# A nanobody against a RelE/ParE family toxin

The starting design is a nanobody (VHH) modelled against a type II toxin-antitoxin system toxin of the RelE/ParE family, from the Patescibacteria group.

Target, possibly one domain of the protein: MVYKFVLTKQAATDLRSLEKETVKRILKKLIWFEKQSEPLHYAKRLREPAAGDVRFRIGDYRAIALINHKQKRIEIVQIGHRREIYL

Starting nanobody: QVQLVESGGGLVQTGGSLRLSCAASGRTFSIGGMGWFRQAPGKEREFVSSIVPSVGYTFYANSVKGRFTISRDNAKNTVYLQMNSLKAEDTAVYYCAAALSLGGSFDSPKDYDYWGQGTQVTVSS

A model of the two together, with the target as the first chain:
Amino acid sequence: MVYKFVLTKQAATDLRSLEKETVKRILKKLIWFEKQSEPLHYAKRLREPAAGDVRFRIGDYRAIALINHKQKRIEIVQIGHRREIYL
Amino acid sequence: QVQLVESGGGLVQTGGSLRLSCAASGRTFSIGGMGWFRQAPGKEREFVSSIVPSVGYTFYANSVKGRFTISRDNAKNTVYLQMNSLKAEDTAVYYCAAALSLGGSFDSPKDYDYWGQGTQVTVSS
């Protein structure tokens, strides 16, 4: 089973606010997660109430995602620095 | 559904330039990546370049870096491939591809969900 990663409009906006090399690292890591046999193995579940279902760690950054199990999609809803992102 | 239409192919001499266009239509707001692949006779389809349209980040195969430039016009849902300093080795059918996921910003054809019909580029010596 392969999960597909997608960026929401908000996550794309978050990336556009970051420096180019940081965006490159984040995108490459998200693509790396997508290509794993079990991408959710690399995610931490978030406790309710939260902005999403799971988070991925990318250095000092976090990607918050919703999981659509029926469609096999991991929807990245927010990306931010660990000190600035509210779970 | 997404439909892709390539244009701009043709015959050009070594050292010349061509600009390919790929217009996307349909449910284009959900496109996570767009790219160009090429296939020469008897060879497998190979990655050329890709872009993440929402953020503008680009990727290139080593064989085309410095000669080819991918760009986007999000208002027209169109991606361009500017090909300069063309070589005989660049002769191929060029395909536009789109993906509904981030995987489409990478170099594997299997990560792309939609494909155009292709446009022939021929570089004569």

Numbering runs sequentially along each chain, not by an antibody scheme. All structures and outcomes here are computed predictions, not measurements.

In CDR2, the binder's Ser54 makes a backbone hydrogen bond to the target's Arg16, Val55 rests on Ala12 and Leu15, and Tyr57 lies along the helix bearing Lys20, Val23, Lys24 and Leu27.

In CDR3, Leu102 pairs backbone to backbone with the target's Phe5 and nestles among Phe5, Leu7 and Leu30. Ser101 touches the target's Lys4, and both Ser101 and the Gly103 backbone hydrogen-bond to its Glu34. Phe106 leans on the target's Lys35, while Asp111 and Asp113 form salt bridges with Lys35 and Lys4, respectively.

Every swap is in the binder, and each mutant is built on and compared with the incumbent, the best design so far.

## Leu102→Ser

Leu102 sits against the target's Phe5 and Leu7, on a strand, and Leu30, on a helix. Serine here is predicted to weaken binding greatly, and the mutant cannot be placed reliably. Serine could still make the backbone hydrogen bond, so the likely loss is the hydrophobic side chain that covers this patch.

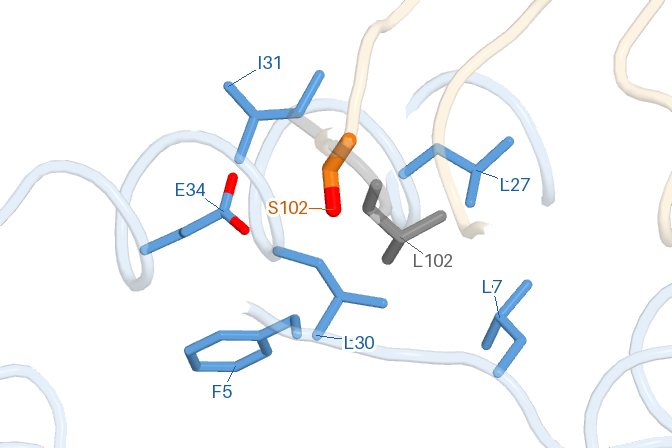
Leu102→Ser near the target's Phe5, Leu7 and Leu30, with the old side chain gray, the new one orange and target residues blue. Here and below, any dashes link polar atoms that lie close in one sampled model; the text goes by what most predictions agree on, which may be fewer bonds.

## Tyr57→Trp

Tyr57 runs along the target's Lys20, Val23, Lys24 and Leu27. With tryptophan the predicted effect is negative, and no dependable pose emerges. The larger double ring may be hard to seat against this helix.

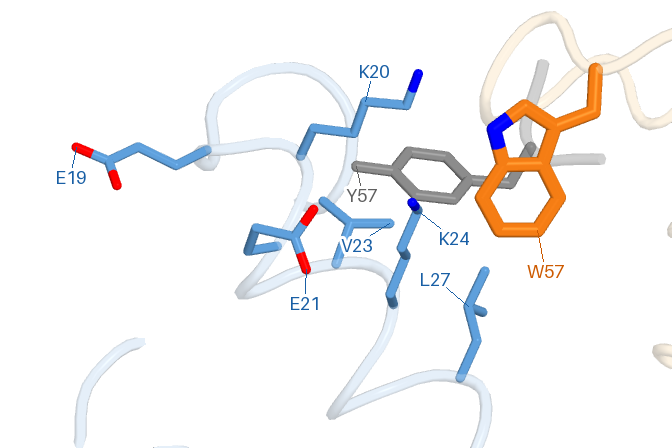
Tyr57→Trp beside the target's Lys20, Val23, Lys24 and Leu27.

## Ser108→Ala

Ser108, in CDR3, has no lasting contact with the target. Predicted binding is essentially unchanged by the swap, and the starting design remains the incumbent. Alanine makes no lasting contact either, so the hydroxyl appears dispensable.

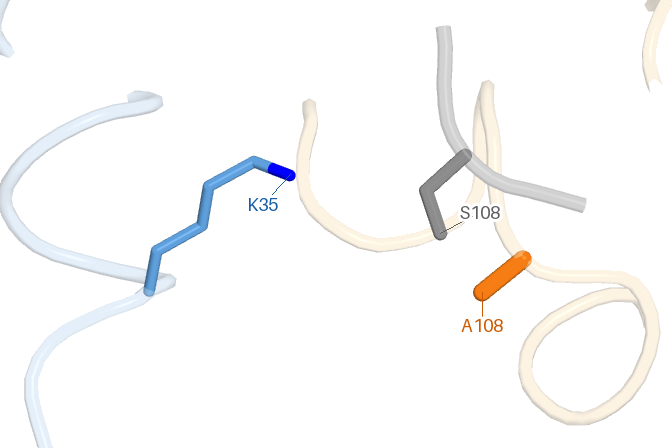
Ser108→Ala, shown with the target's Lys35.

## Phe29→Ser/Tyr57→Gln/Leu100→Val

Phe29, in CDR1, makes no steady contact, Tyr57 covers the target helix from Lys20 to Leu27, and Leu100, in CDR3, grazes the target's Val6 and Arg73. This mutant is predicted to bind more tightly and becomes the incumbent, carrying all three swaps forward.

Gln57 touches the target's Lys24 and Leu27, and the binder's Phe59 newly settles on Lys24 and Lys28. Ser29 stays clear of the target, and Val100 only brushes Lys4, Val6 and Arg73. The slimmer glutamine may let Phe59 reach the helix, though this mutant alone cannot apportion the credit.

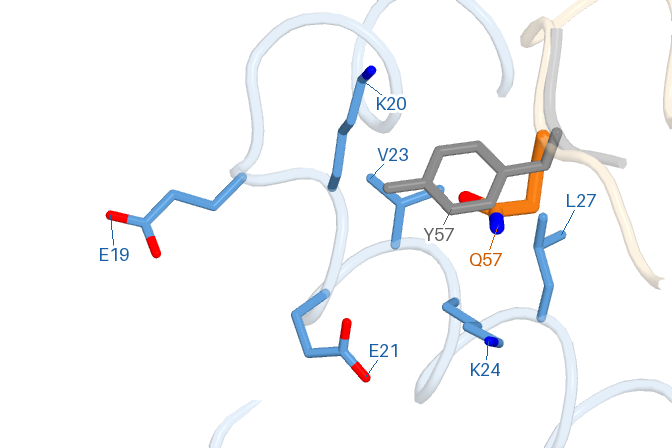
Tyr57→Gln beside the target's Lys20, Val23, Lys24 and Leu27.

## Gln57→Tyr

This swap restores the original residue where Gln57 touches the target's Lys24 and Leu27, leaving Ser29 and Val100 in place. The modelled interaction gets much weaker.

Tyrosine keeps those contacts and reaches Lys20 again, but the binder's Phe59 loses Lys24. Glutamine is therefore the favored residue of the two in this background, perhaps because a ring at 57 competes with Phe59 for the same lysine. A residue that touches more of the target can still cost the interface as a whole.

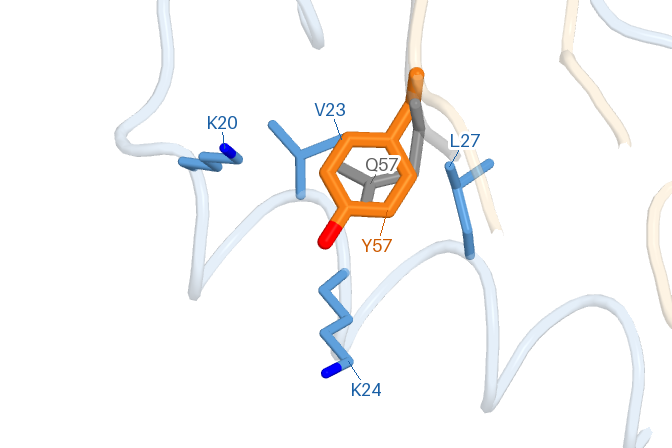
Gln57→Tyr against the target's Lys20, Lys24 and Leu27.

## Gln57→Asp/Asp107→Ile

Gln57 lies on the target's Lys24 and Leu27, and in the incumbent Asp107 of CDR3 forms a salt bridge with Lys35. Together the swaps are predicted to diminish binding sharply, leaving the pose uncertain. Isoleucine cannot form the salt bridge, and aspartate, despite the nearby lysines, may be too short and polar to cover Leu27. Either could be responsible.

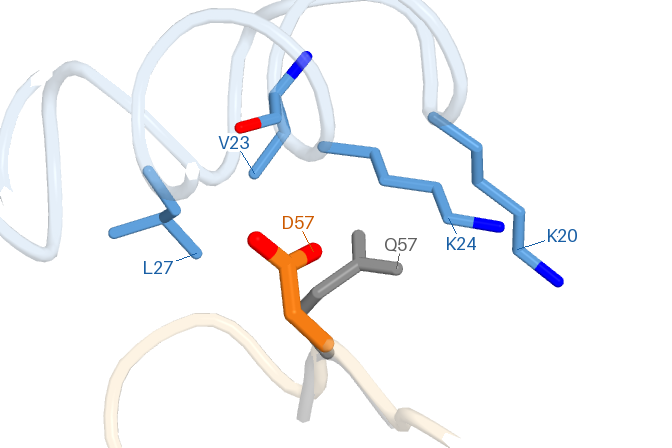
Gln57→Asp near the target's Lys24 and Leu27, with the mutant laid onto the incumbent's pose.

## Leu102→Ser/Phe106→Trp

Leu102 occupies the target's Phe5, Leu7 and Leu30 patch, while Phe106 now rests on Ile31. The predicted effect is strongly negative, with no trustworthy placement. Ser102 was already costly by itself in the starting design, so this says little about Trp106, except that it does not make up the loss.

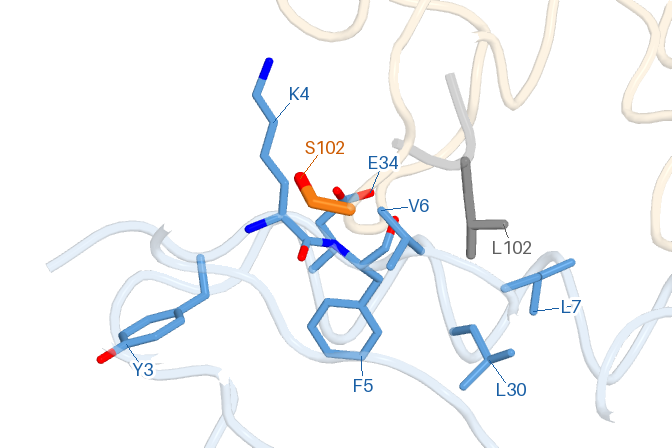
Leu102→Ser near the target's Phe5, Leu7 and Leu30, with the mutant superimposed on the incumbent's pose.

## Gly103→Lys/Pro109→Ala

Neither of these CDR3 residues holds a steady contact in the incumbent. The pair is predicted to boost binding greatly, and both swaps pass into the new incumbent.

Lys103 lies against the target's Glu34 and Lys35 and hydrogen-bonds to Glu34 through its backbone. The Leu102 backbone also gains a bond to Glu34, while Ala109 stays off the target. Replacing flexible glycine may steady the loop around the glutamate, and a positive charge suits that neighbor, although no salt bridge is seen. Removing the proline could also reshape the loop, so the gain belongs to the pair.

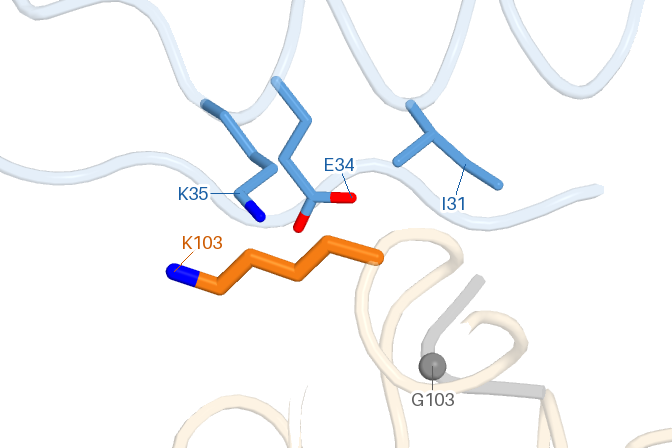
Gly103→Lys beside the target's Ile31, Glu34 and Lys35.

## Val55→Ile/Gln57→Tyr/Ser101→Ala

Val55 touches the target's Ala12 and Leu15, Gln57 now meets Val23, Lys24 and Leu27, and Ser101 touches Lys4 and hydrogen-bonds to Glu34. The mutant is predicted to bind far more weakly, and its position is unresolved. Tyr57 has already been unfavorable alone and may suffice to explain this. Alanine also lacks a hydroxyl for Glu34, and isoleucine adds bulk beside Ala12, but their effects cannot be separated.

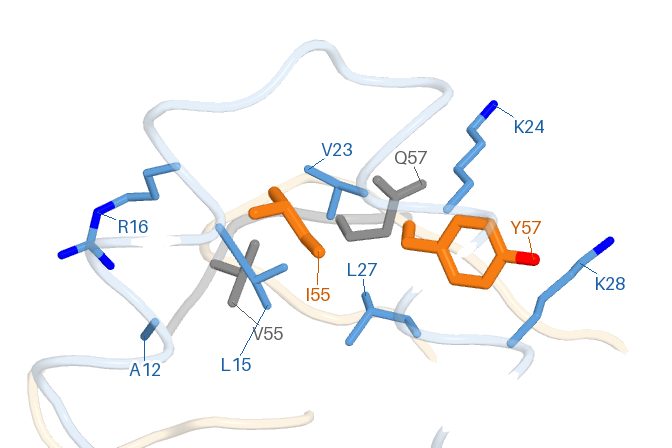
Gln57→Tyr and Val55→Ile with the target's Ala12, Leu15, Val23, Lys24 and Leu27.

## Leu102→Trp

Leu102 fills the target's hydrophobic patch while its backbone bonds to both Phe5 and Glu34. With tryptophan, the modelled interaction gets far weaker.

The nanobody takes a different pose, in which Trp102 spreads over Phe5, Leu7, Leu27, Leu30 and Ile31 but makes neither backbone bond. The ring seems too large to fit while the main chain stays paired with the target. With the serine result, this suggests that the site needs a particular size as well as hydrophobicity.

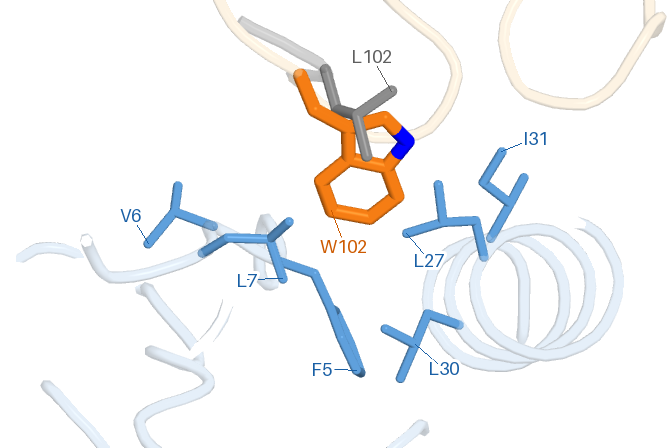
Leu102→Trp among the target's Phe5, Leu7, Leu27, Leu30 and Ile31, with the incumbent laid onto the new pose.

## Phe59→Leu/Phe106→Tyr

Phe59 lies across the target's Lys24 and Lys28, and Phe106 now also meets Lys28. These swaps are predicted to weaken binding severely, and no reliable pose is found. Aromatic faces suit the long aliphatic stems of lysines, so losing the ring at 59 is a plausible cause. The added hydroxyl at 106 could also interfere.

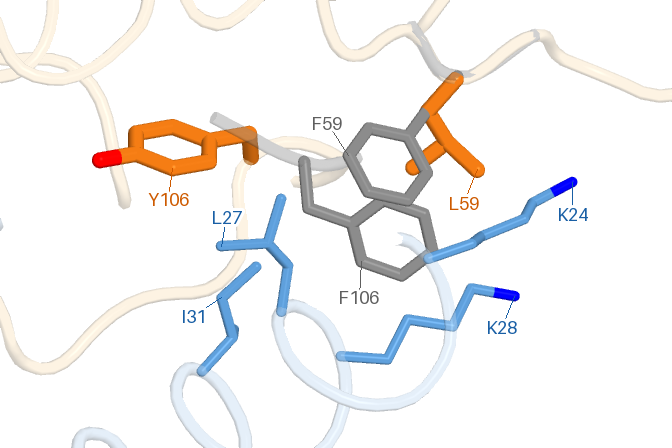
Phe59→Leu and Phe106→Tyr near the target's Lys24, Lys28 and Ile31, overlaid on the incumbent's pose.

## Gln57→Met/Phe59→Ile

Between them, Gln57 and Phe59 cover the target's Val23, Lys24, Leu27 and Lys28. The predicted effect is large and negative, and the mutant's placement is doubtful. Both mutants that remove the Phe59 ring thus fare poorly, which suggests that an aliphatic side chain is no substitute. Each carries a second swap, however, and here methionine also removes the amide at 57.

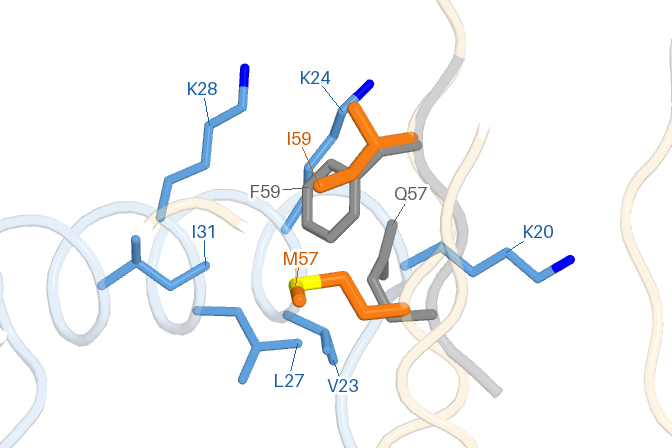
Gln57→Met and Phe59→Ile along the target's Val23, Lys24, Leu27 and Lys28, overlaid on the incumbent's pose.

## Ser54→Gly/Leu102→Val/Phe106→Asn

Ser54 makes a backbone bond to the target's Arg16, Leu102 sits among Phe5, Leu7 and Leu30, and Phe106 touches Lys28. The combination is predicted to diminish binding greatly and yields no settled pose. Valine may be too short for the patch, asparagine gives up the aromatic face, and glycine may loosen CDR2. No single swap can be blamed.

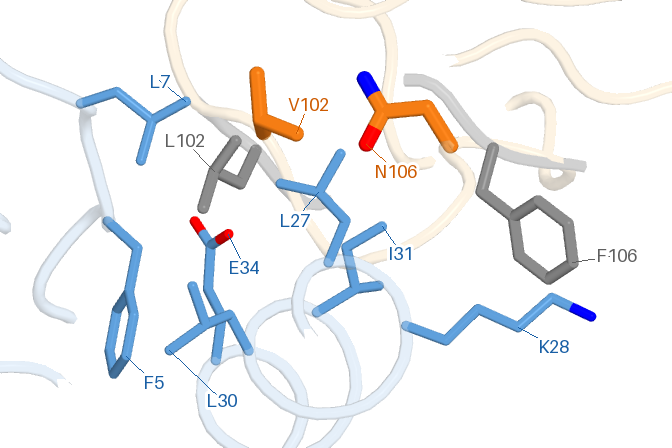
Leu102→Val and Phe106→Asn near the target's Phe5, Leu7, Lys28 and Leu30, laid onto the incumbent's pose.

## Gly32→Gln

Gly32, in CDR1, has no stable contact with the target. Glutamine is predicted to strengthen binding, and this mutant takes over as the incumbent.

Gln32 rests against the target's Val6 and hydrogen-bonds to the backbone of Leu7. Its length and amide tip probably let it reach an available backbone group on the strand that Leu102 already grips. As the only swap, it earns the credit.

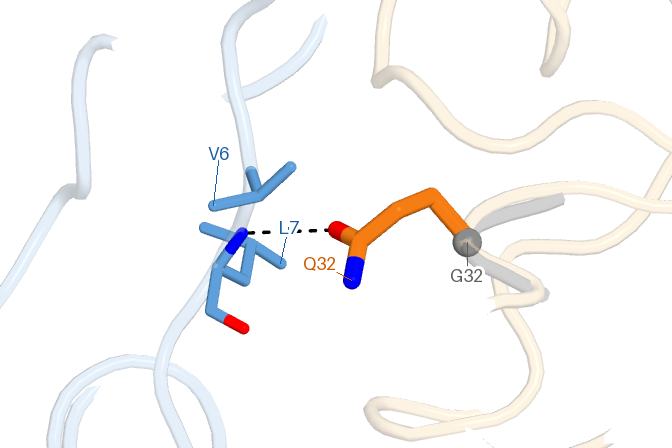
Gly32→Gln beside the target's Val6 and Leu7.

## Ser101→Phe

Ser101 touches the target's Lys4 and hydrogen-bonds to Glu34. The phenylalanine mutant is predicted to bind more weakly.

The ring reaches Lys4, Val6 and Arg73, and the binder's Leu102 gains contact with Ile31. However, the bonds to Glu34 from both position 101 and the Leu102 backbone disappear. The extra packing apparently does not repay the lost hydrogen bonds.

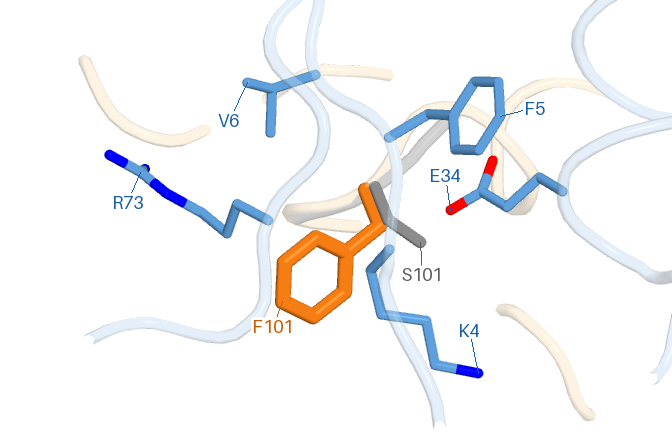
Ser101→Phe with the target's Lys4, Val6, Glu34 and Arg73.

## Ser54→Trp

Ser54 meets the target through a backbone hydrogen bond to Arg16. With tryptophan the modelled interaction gets weaker. The bond survives and the ring gains no steady contact, so the contacts do not explain the decline.

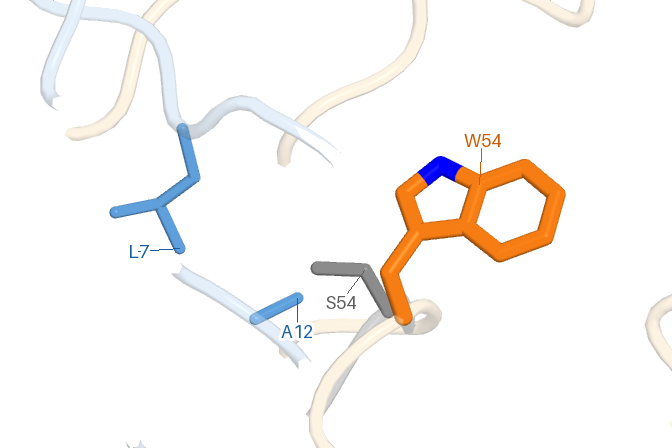
Ser54→Trp, shown with the target's Leu7 and Ala12.

## The final design

The best design overall carries Phe29→Ser/Gly32→Gln/Tyr57→Gln/Leu100→Val/Gly103→Lys/Pro109→Ala. It is predicted to bind far more tightly than the starting design, and its interface is modelled with confidence.

Final nanobody: QVQLVESGGGLVQTGGSLRLSCAASGRTSSIQGMGWFRQAPGKEREFVSSIVPSVGQTFYANSVKGRFTISRDNAKNTVYLQMNSLKAEDTAVYYCAAAVSLKGSFDSAKDYDYWGQGTQVTVSS

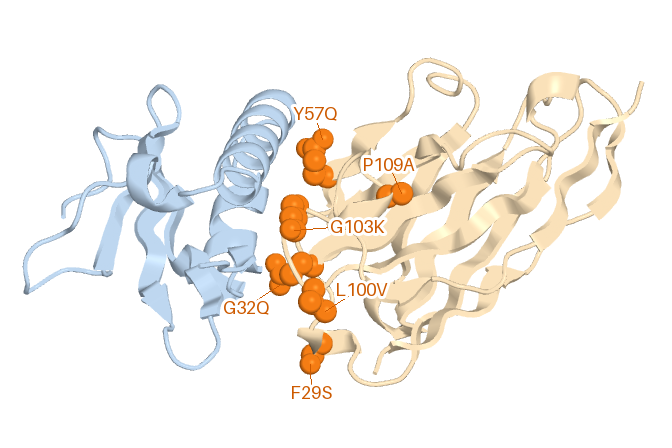
The whole final complex, with the target pale blue, the binder pale orange and side chains that differ from the start as orange spheres.

## What this target wants from a binder

The predictions favor a medium-sized hydrophobic side chain in the target's Phe5, Leu7 and Leu30 patch, held there by backbone hydrogen bonds. The binder's Leu102 supplies both. Along the same target strand, they favor a long polar residue at binder position 32, where glutamine reaches the Leu7 backbone.

Around the target's Glu34, they favor hydrogen bonds from a small polar Ser101 and the backbones of Leu102 and Lys103, with the caveat that Lys103 was tested only alongside Ala109. Nearby, the binder's Asp111 pairs with the target's Lys35.

On the target helix from Val23 to Lys28, the favored arrangement is a slender Gln57 beside aromatic Phe59 and Phe106, although neither phenylalanine was swapped alone. The binder's small Ser54 and Val55 complete the interface at the target's Arg16, Ala12 and Leu15.

The predictions disfavor serine or tryptophan at binder position 102, large rings at 54, 57 and 101, and extra packing that comes at the cost of hydrogen bonds to the target's Phe5 or Glu34.